The target is 5-formyltetrahydrofolate cyclo-ligase from Halioglobus.

Target sequence: MSSIASTKTALRQDLRAARRQLPDAARAEATQQLALHITRLPGWQSFQGIALYLATDGEIDTSAISELVLAAGKRLYLPVVAEGGTLEFARWGGTTKGTQLNRYGIREPDTHSPRIATEALDCICLPLVGWSTDGSRLGMGGGYYDRTLANATGPIKTGLGFELQRQETLPRESWDVRLDFVATETNLYSCKEQ

Starting minibinder sequence: MKEFFTEENKNKLYDLMEEIVEEEAEESGEDDRMLWAAVDYVFDNAEELDGLSDEELEKRVKGMPYVLFFIKKIREKENQ

Computed backbone of the complex, before any changes:
Amino acid sequence: MSSIASTKTALRQDLRAARRQLPDAARAEATQQLALHITRLPGWQSFQGIALYLATDGEIDTSAISELVLAAGKRLYLPVVAEGGTLEFARWGGTTKGTQLNRYGIREPDTHSPRIATEALDCICLPLVGWSTDGSRLGMGGGYYDRTLANATGPIKTGLGFELQRQETLPRESWDVRLDFVATETNLYSCKEQ
Amino acid sequence: MKEFFTEENKNKLYDLMEEIVEEEAEESGEDDRMLWAAVDYVFDNAEELDGLSDEELEKRVKGMPYVLFFIKKIREKENQ
């Protein structure tokens, strides 16, 4: 294991453990505050199509964002695993209608739900384990978002996480997708490459 | 699994799942994040799942092989 990979593994473990220990009341408050902060994205009022995801593994809960997006009449999309270790984004109406549980127990839109080209999305929200205001992010090791977004230039890329996941710097590979923004329960950060 | 969901035992169980997820992700090529979603399913439904026989469990989580995988790994540890 390379020095960078070894550092990333240890950091993932530490940060995931720290977020897992947040009390339920703090998590519930963070859920609501995250949704308020994401509306501060530039152009939010005019967004039509937004890709989100269902939170897992102690991630900050995205459910308040999904409610807000749908209540505003915007289209919401969820990731579905596609060929080549990539994701496609499928329309979701916010209920179990037209959905299925996948082999991991995650609810996802079924094969009849309309897909959207990644470049047609206004905003894509990404899960993360760690983040930095220079746009670096630490994800889990699978690389699905990195492969899917490798050549995407249209959508705003917004990481979602807790403030405690912030790092001054993160190890970065040339293939890692850079974030434009990070939204937390505390703030919306505009990311600037140094 | 009720005995494993005290605060102290939760941390020990998470440590066990870290090892199993890392090994399974490497062997199978499955996405780590997706495997952790299956672990979350088990933890979120632990009280119900713990009470099921092996036959009942397999019926209850039919179509979710990674949920079955992780609950069986937990049961193996309980028997050691």
């Amino acid at each position: 294991m390379s020095s960078i990979a070894s550092t990333k593994t240890a950091l993932r473990q530490d940060l995931r453990a720290a977020r897992r220990q947040l009390p339920d009341a703090a998590r519930a408050e963070a859920t609501q505050q995250l949704a308020l902060h994401i509306t501060r994205l530039p152009g939010w009022q005019s967004f039509q199509g937004i890709a989100l995801y269902l939170a897992t593994d102690g991630e900050i809960d995205t459910s308040a964002i999904s409610e807000l997006v749908l209540a505003a009449g915007k289209r919401l999309y969820l990731p579905v695993v596609a060929e080549g270790g990539t994701l496609e984004f499928a329309r979701w109406g916010g209920t179990t209608k037209g959905t299925q549980l996948n082999r991991y127990g995650i609810r996802e839109p079924d094969t009849h739900s309309p897909r959207i080209a990644t470049e047609a999305l206004d905003c894509i929200c990404l899960p993360l384990v760690g983040w930095s205001t220079d746009g670096s992010r630490l994800g889990m090791g699978g690389g699905y978002y990195d492969r899917t977004l490798a050549n995407a230039t249209g959508p705003i890329k917004t990481g979602l996480g807790f403030e405690l996941q912030r790092q001054e710097t993160l190890p970065r590979e040339s293939w890692d997708v850079r974030l434009d923004f990070v939204a937390t329960e505390t703030n919306l950060y505009s990311c600037k490459e140094q | 699994m009720k005995e494993f969901f005290t605060e102290e035992n939760k941390n020990k169980l998470y440590d066990l799942m870290e090892e199993i997820v890392e090994e399974e992700a490497e062997e199978s090529g499955e996405d780590d994040r997706m495997l952790w979603a299956a672990v979350d399913y088990v933890f979120d439904n632990a009280e119900e799942l713990d009470g099921l026989s092996d036959e009942e469990l397999e019926k209850r989580v039919k179509g979710m092989p990674y949920v079955l995988f992780f609950i069986k790994k937990i049961r193996e540890k309980e028997n050691q």

All structures and binding changes described here are computed, and only experiments could confirm them.

Candidate 1 introduces p.Asp32Glu and p.Asp44Asn into helix 2 of the starting binder, the initial reference. Asp32 rests against target Met140, while Asp44 has no persistent target contact. The pair is predicted to boost binding, and the candidate becomes the reference. Glu32 still meets Met140 and Asn44 remains free of the target. Elsewhere, binder Glu30 settles against target Tyr104 and binder Arg33 stops leaning on target Thr56. The longer glutamate may fit better beside Met140, but neither mutation is tested alone.

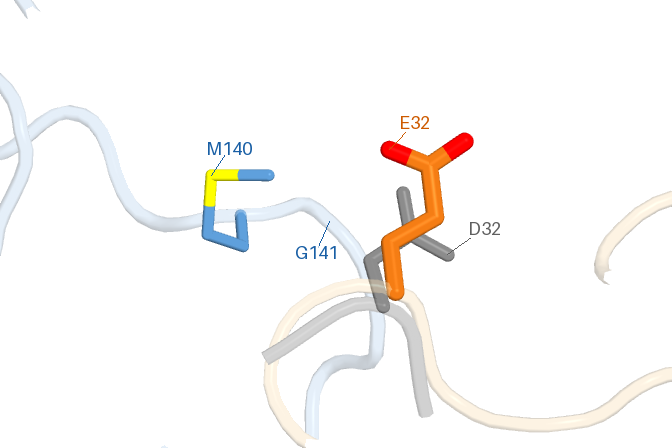
The p.Asp32Glu site near target Met140 and Gly141, with the old side chain in gray, the new one in orange and target residues in blue. These views use one predicted model apiece and draw its polar contacts as dashes; only those that persist from model to model count as bonds in the text.

Candidate 2 combines p.Glu18Arg in helix 1 with p.Ala38Val in helix 2. Glu18 forms a salt bridge with target Arg16; Ala38 lies against target Tyr104, and their backbones share a hydrogen bond. Computed binding goes down sharply. Arg18 holds no lasting contact, while Val38 still touches Tyr104 but loses the hydrogen bond. Charge repulsion from Arg16 and crowding by the branched valine are both plausible causes.

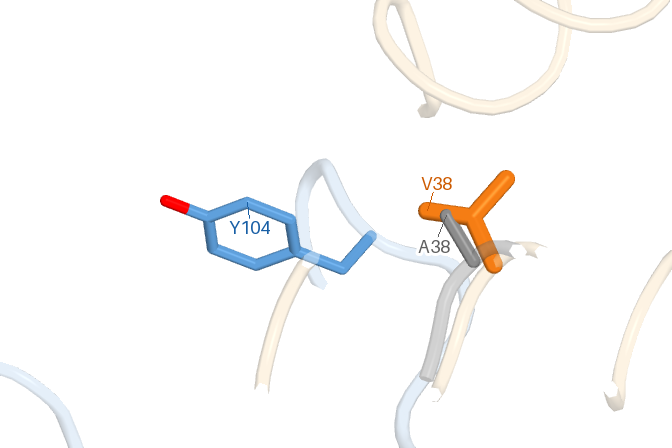
The p.Ala38Val site beside target Tyr104.

Candidate 3 carries p.Arg33Lys in helix 2, where the arginine pairs with target Glu59 and lies along target Pro127 and Met140. It is predicted to bind much more weakly. Lys33 retains these contacts and adds a hydrogen bond to target Thr56, so the contacts do not explain the loss. The site may need the reach and flat, multiply hydrogen-bonding guanidinium group of arginine as well as its charge.

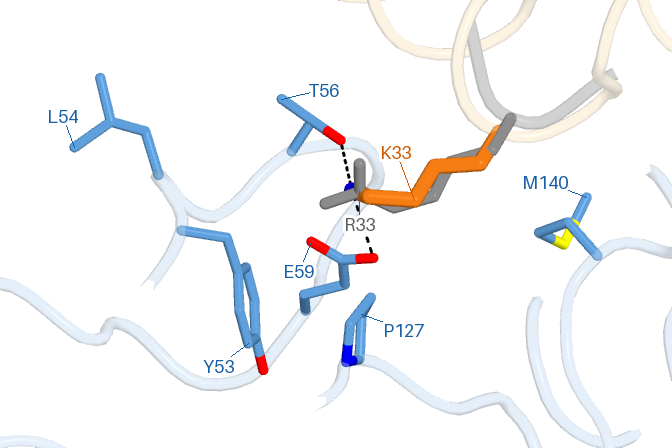
The p.Arg33Lys site among target Tyr53, Leu54, Thr56, Glu59, Pro127 and Met140.

Candidate 4 pairs p.Glu30Lys, in the loop before helix 2, with p.Ala38Asn. Glu30 forms a salt bridge with target Arg103, and both original residues touch and hydrogen-bond to target Tyr104. The mutations are predicted to diminish binding greatly. No reliable bound arrangement emerges, leaving the new contacts unknown. Lysine could repel Arg103, and asparagine could be too large beside Tyr104.

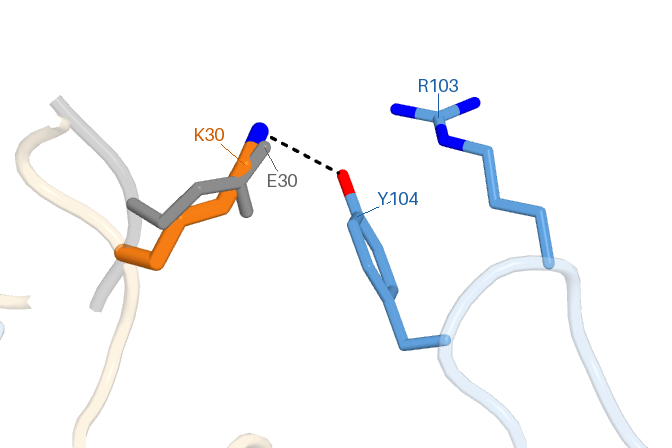
The p.Glu30Lys site with target Arg103 and Tyr104.

Candidate 5 contains p.Glu32Asp, p.Arg33Asn and p.Leu35Ala in helix 2, plus p.Val67Ala in helix 4. Glu32 and Arg33 both meet target Met140, and Arg33 also engages target Glu59 and Pro127. Leu35 grazes target Tyr104, and Val67 skims target Arg103 through Gly105. Computed binding goes down steeply, and the binder cannot be placed with confidence. A short, neutral asparagine cannot replace the salt bridge to Glu59, although the other mutations may share the cost.

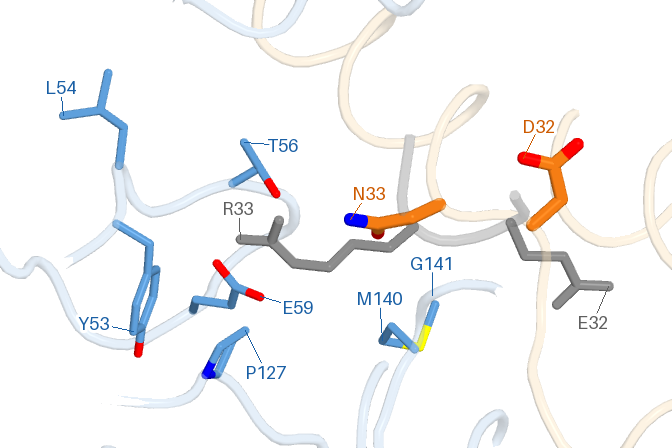
The p.Arg33Asn and p.Glu32Asp sites, with target residues including Glu59, Pro127 and Met140.

Candidate 6 carries only p.Leu35Lys, replacing the leucine that brushes target Tyr104. It is predicted to bind far more weakly. Lys35 remains in marginal contact, binder Glu30 no longer rests against Tyr104, and binder Asp15 gains a salt bridge with target Arg20. These mixed shifts do not readily explain the loss. The hydrophobic leucine may instead support the binder's own fold.

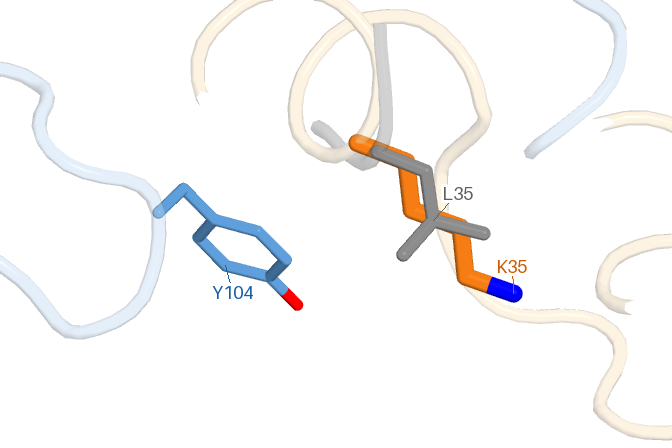
The p.Leu35Lys site near target Tyr104.

Candidate 7 introduces p.Ala38Glu where the alanine nestles against target Tyr104 and bonds to its backbone. The mutation is predicted to diminish binding severely. The bound geometry is uncertain, but a long, charged side chain probably cannot fit a space that suits a methyl group.

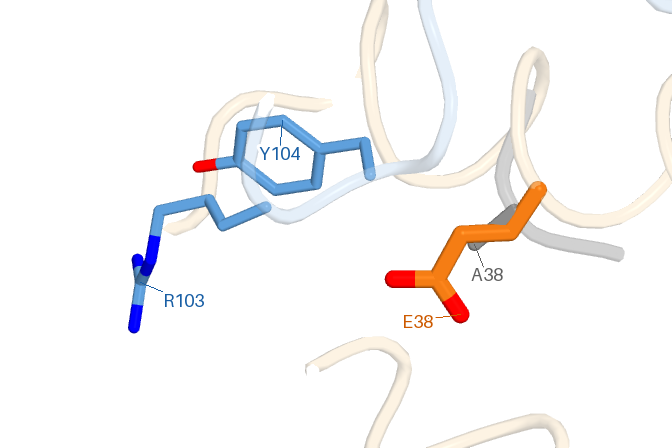
The p.Ala38Glu variant overlaid on the reference pose, with target Arg103 and Tyr104.

Candidate 8 combines p.Asn9Gly, p.Glu30Ser, p.Met64Leu and p.Tyr66Lys. Asn9 in helix 1 has no regular target partner, Glu30 engages target Arg103 and Tyr104, and loop residue Met64 touches target Leu101 and Gly105. Tyr66 in helix 4 lies against Tyr104 and shares a backbone hydrogen bond with Arg103. Computed binding is essentially unchanged, and the reference is retained. Ser30 loses the salt bridge but still hydrogen-bonds to Tyr104, while Leu64 keeps only Leu101. Lys66 preserves the backbone bond and Tyr104 contact despite bringing a positive charge near Arg103. The retained hydrogen bonds may matter more than charge pairing here, though opposing effects could cancel.

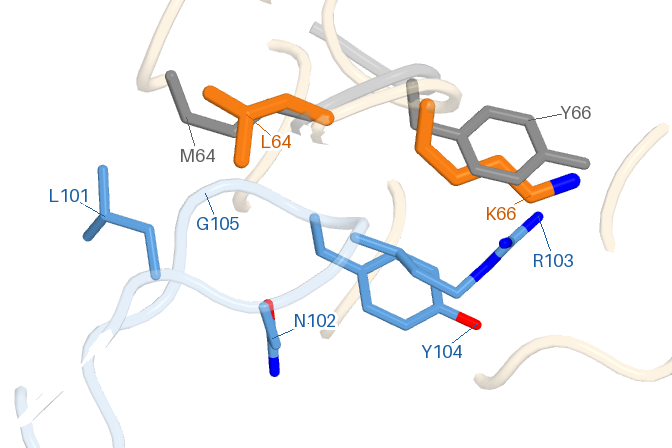
The p.Met64Leu and p.Tyr66Lys sites along target Leu101 through Gly105.

Candidate 9 carries p.Asp40Ser in helix 2, where the aspartate sits against target Asp57 and hydrogen-bonds to its backbone. It is predicted to bind about as tightly as the reference and is not adopted. Ser40 gives up the close packing but keeps the hydrogen bond, suggesting that a small polar side chain suffices.

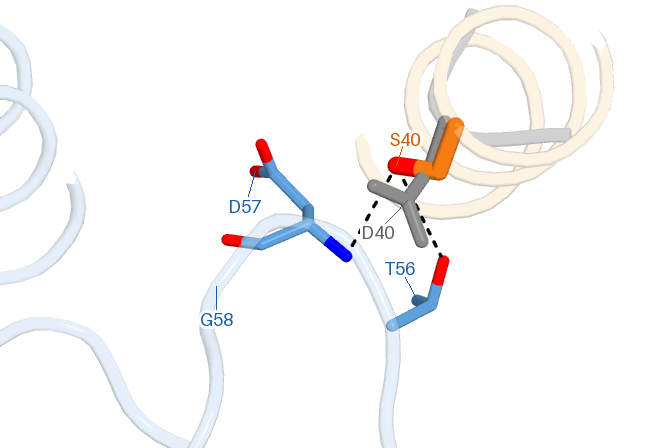
The p.Asp40Ser site beside target Thr56, Asp57 and Gly58.

Candidate 10 introduces p.Pro65Ser at the start of helix 4, where the proline contacts target Arg103. Computed binding goes up, making this the new reference. Ser65 forms a backbone-to-backbone hydrogen bond with Arg103, while binder Glu30 loses its packing against target Tyr104. Unlike proline, serine has a backbone NH and considerable conformational freedom, either of which could enable the new bond.

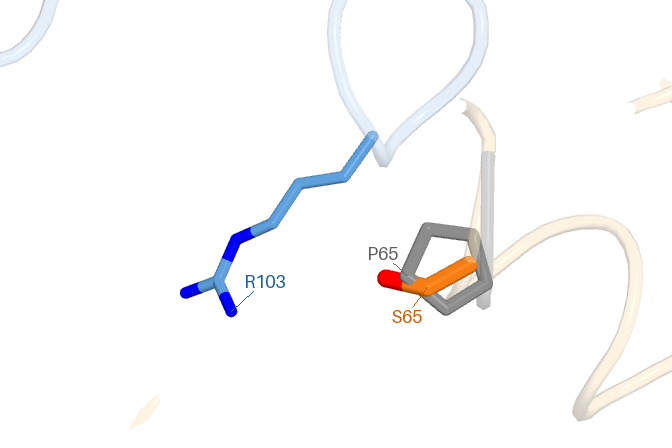
The p.Pro65Ser site next to target Arg103.

Candidate 11 joins p.Glu18Arg with p.Glu30Arg. These glutamates form salt bridges with target Arg16 and Arg103, respectively. The candidate is predicted to bind much more weakly, and its placement on the target is unresolved. Each mutation turns an attractive charge pair into a potentially repulsive one, a likely explanation, although their separate contributions are unknown.

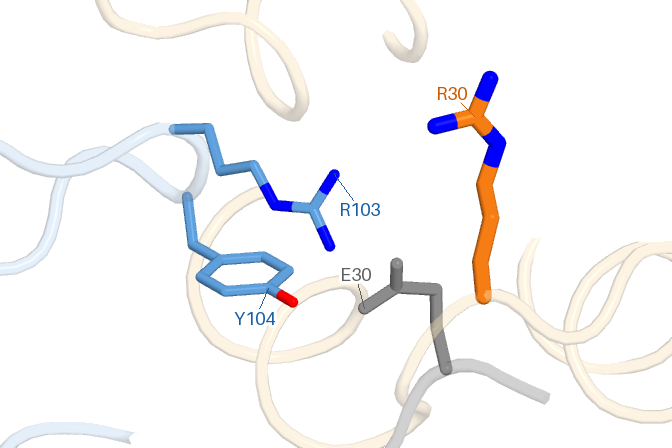
The variant bearing p.Glu30Arg superimposed on the reference pose, with target Arg103 and Tyr104.

Candidate 12 contains p.Glu22Asp, p.Asp40Met, p.Tyr41Glu and p.Gly63Arg. Glu22 in helix 1 lightly contacts target Thr9 and Gln13, and loop residue Gly63 skims target Asn102 and Arg103. In helix 2, Asp40 bonds to the backbone of target Asp57 and Tyr41 covers target Gly105. Computed binding goes down markedly, with no dependable model of the complex. Losing the polar group at binder position 40 or the ring at 41 could be responsible, as could placing an arginine near Arg103.

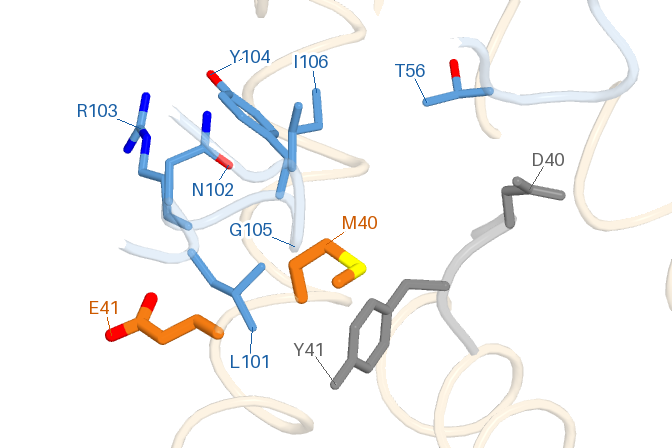
The variant bearing p.Asp40Met and p.Tyr41Glu overlaid on the reference pose, with target Thr56 and Leu101 through Ile106.

Candidate 13 carries p.Tyr41Phe, removing the hydroxyl from the ring that covers target Gly105. Predicted binding stays about level, and the reference stands. Phe41 makes the same contact, which suggests that the ring provides the fit and the hydroxyl is dispensable.

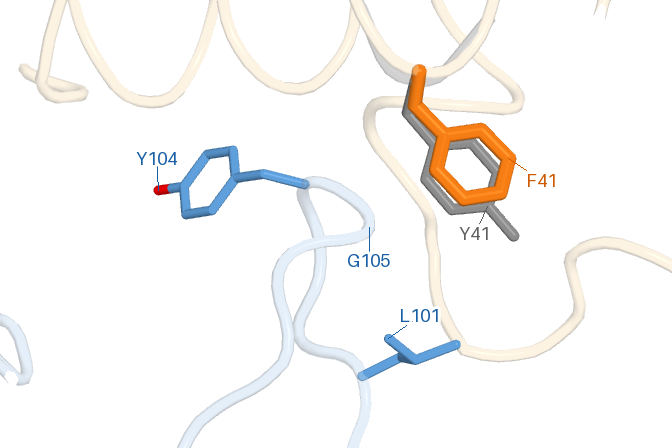
The p.Tyr41Phe site with target Leu101, Tyr104 and Gly105.

Candidate 14 has p.Ala38Asn alone, at the alanine that abuts and hydrogen-bonds to target Tyr104. It is predicted to diminish binding greatly, and no trustworthy bound structure results. Asparagine is thus damaging even without the lysine of candidate 4. Together with the valine and glutamate variants, this points to a tight size limit at binder position 38.

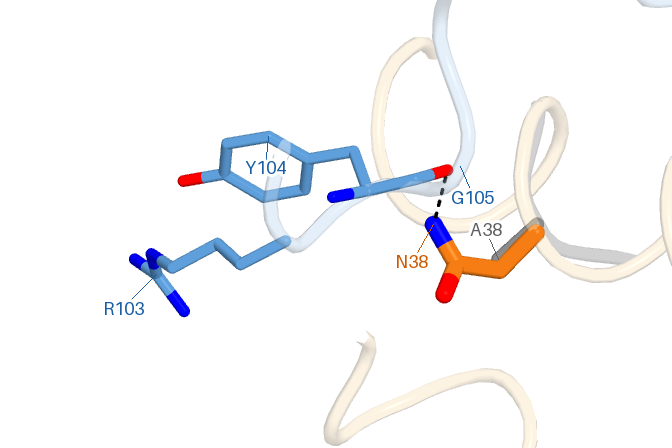
The p.Ala38Asn site near target Arg103, Tyr104 and Gly105.

Candidate 15 combines p.Asn9Gln, p.Glu18Asp and p.Ser28Thr in helix 1 with p.Ile71Ala in helix 4. Of the original residues, only Glu18 consistently contacts the target, through its salt bridge with Arg16. The candidate is predicted to bind more tightly and becomes the reference. Asp18 keeps the salt bridge, and the other three positions still lack stable target contacts. The shorter acid may hold the charge pair more firmly, but the contacts do not explain the gain and no single mutation can be credited.

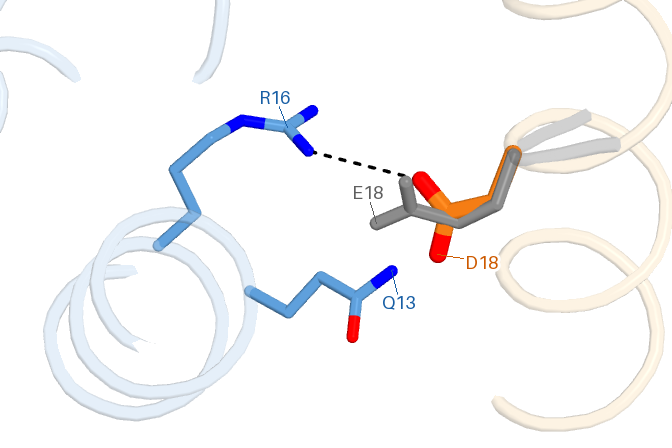
The p.Glu18Asp site with target Gln13 and Arg16.

Candidate 16 contains p.Gly29Pro, p.Glu30Ala, p.Glu32Tyr and p.Tyr66Lys. Loop residue Gly29 has no sustained target contact, Glu30 and Tyr66 both engage target Arg103 and Tyr104, and Glu32 meets target Met140. Computed binding goes down sharply, and the binding mode is uncertain. Because Lys66 is tolerated in candidate 8, the other mutations are likelier causes. Proline may distort the loop, alanine cannot form a side-chain hydrogen bond to Tyr104, and tyrosine may crowd Met140.

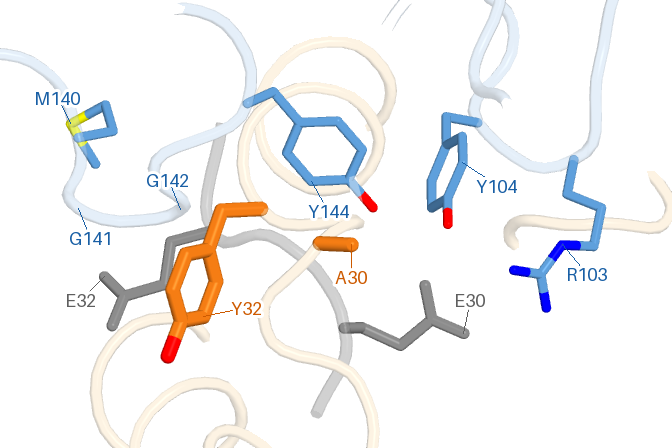
The variant bearing p.Glu30Ala and p.Glu32Tyr superimposed on the reference pose, with target residues including Arg103, Tyr104, Met140 and Tyr144.

The best design overall is candidate 15, which is predicted to bind far more tightly than the starting binder and has a confidently modelled interface. It carries p.Asn9Gln, p.Glu18Asp, p.Ser28Thr, p.Asp32Glu, p.Asp44Asn, p.Pro65Ser and p.Ile71Ala.

Final sequence: MKEFFTEEQKNKLYDLMDEIVEEEAEETGEDERMLWAAVDYVFNNAEELDGLSDEELEKRVKGMSYVLFFAKKIREKENQ

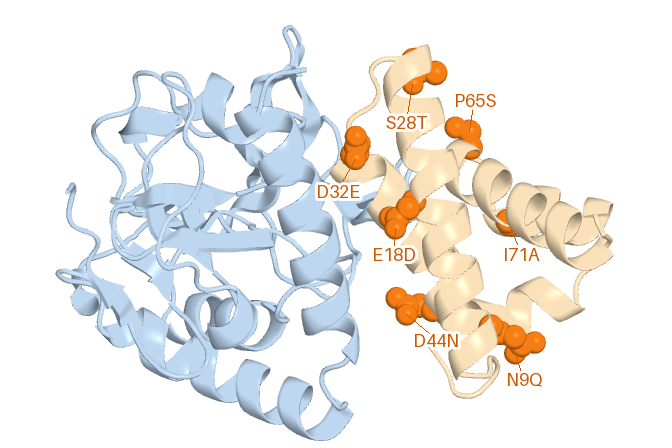
The whole final complex, with the target in pale blue, the binder in pale orange and side chains that differ from the start as orange spheres.

The predictions favor a binder whose helix 2 carries the core of the interface, with arginine at position 33 reaching target Glu59, Pro127 and Met140, and alanine at 38 fitting closely against target Tyr104. Glutamate at 32 sits beside Met140, aspartate or serine at 40 bonds to the backbone of target Asp57, and either tyrosine or phenylalanine at 41 covers target Gly105. Binder Tyr14, Asp31, Met34, Trp36 and Ala37 also make contacts, but their preferences are untested.

Around this helix, the predictions favor an acid at binder position 18 opposite target Arg16, a side chain at 30 that can hydrogen-bond to target Tyr104, and serine over proline at 65, so that the backbones of both 65 and 66 pair with target Arg103. They disfavor lysine in place of binder Arg33 or Leu35 and larger residues at 38. On the less direct evidence of combined mutations, they also disfavor positive charges at binder positions 18 and 30, which face the target's arginines.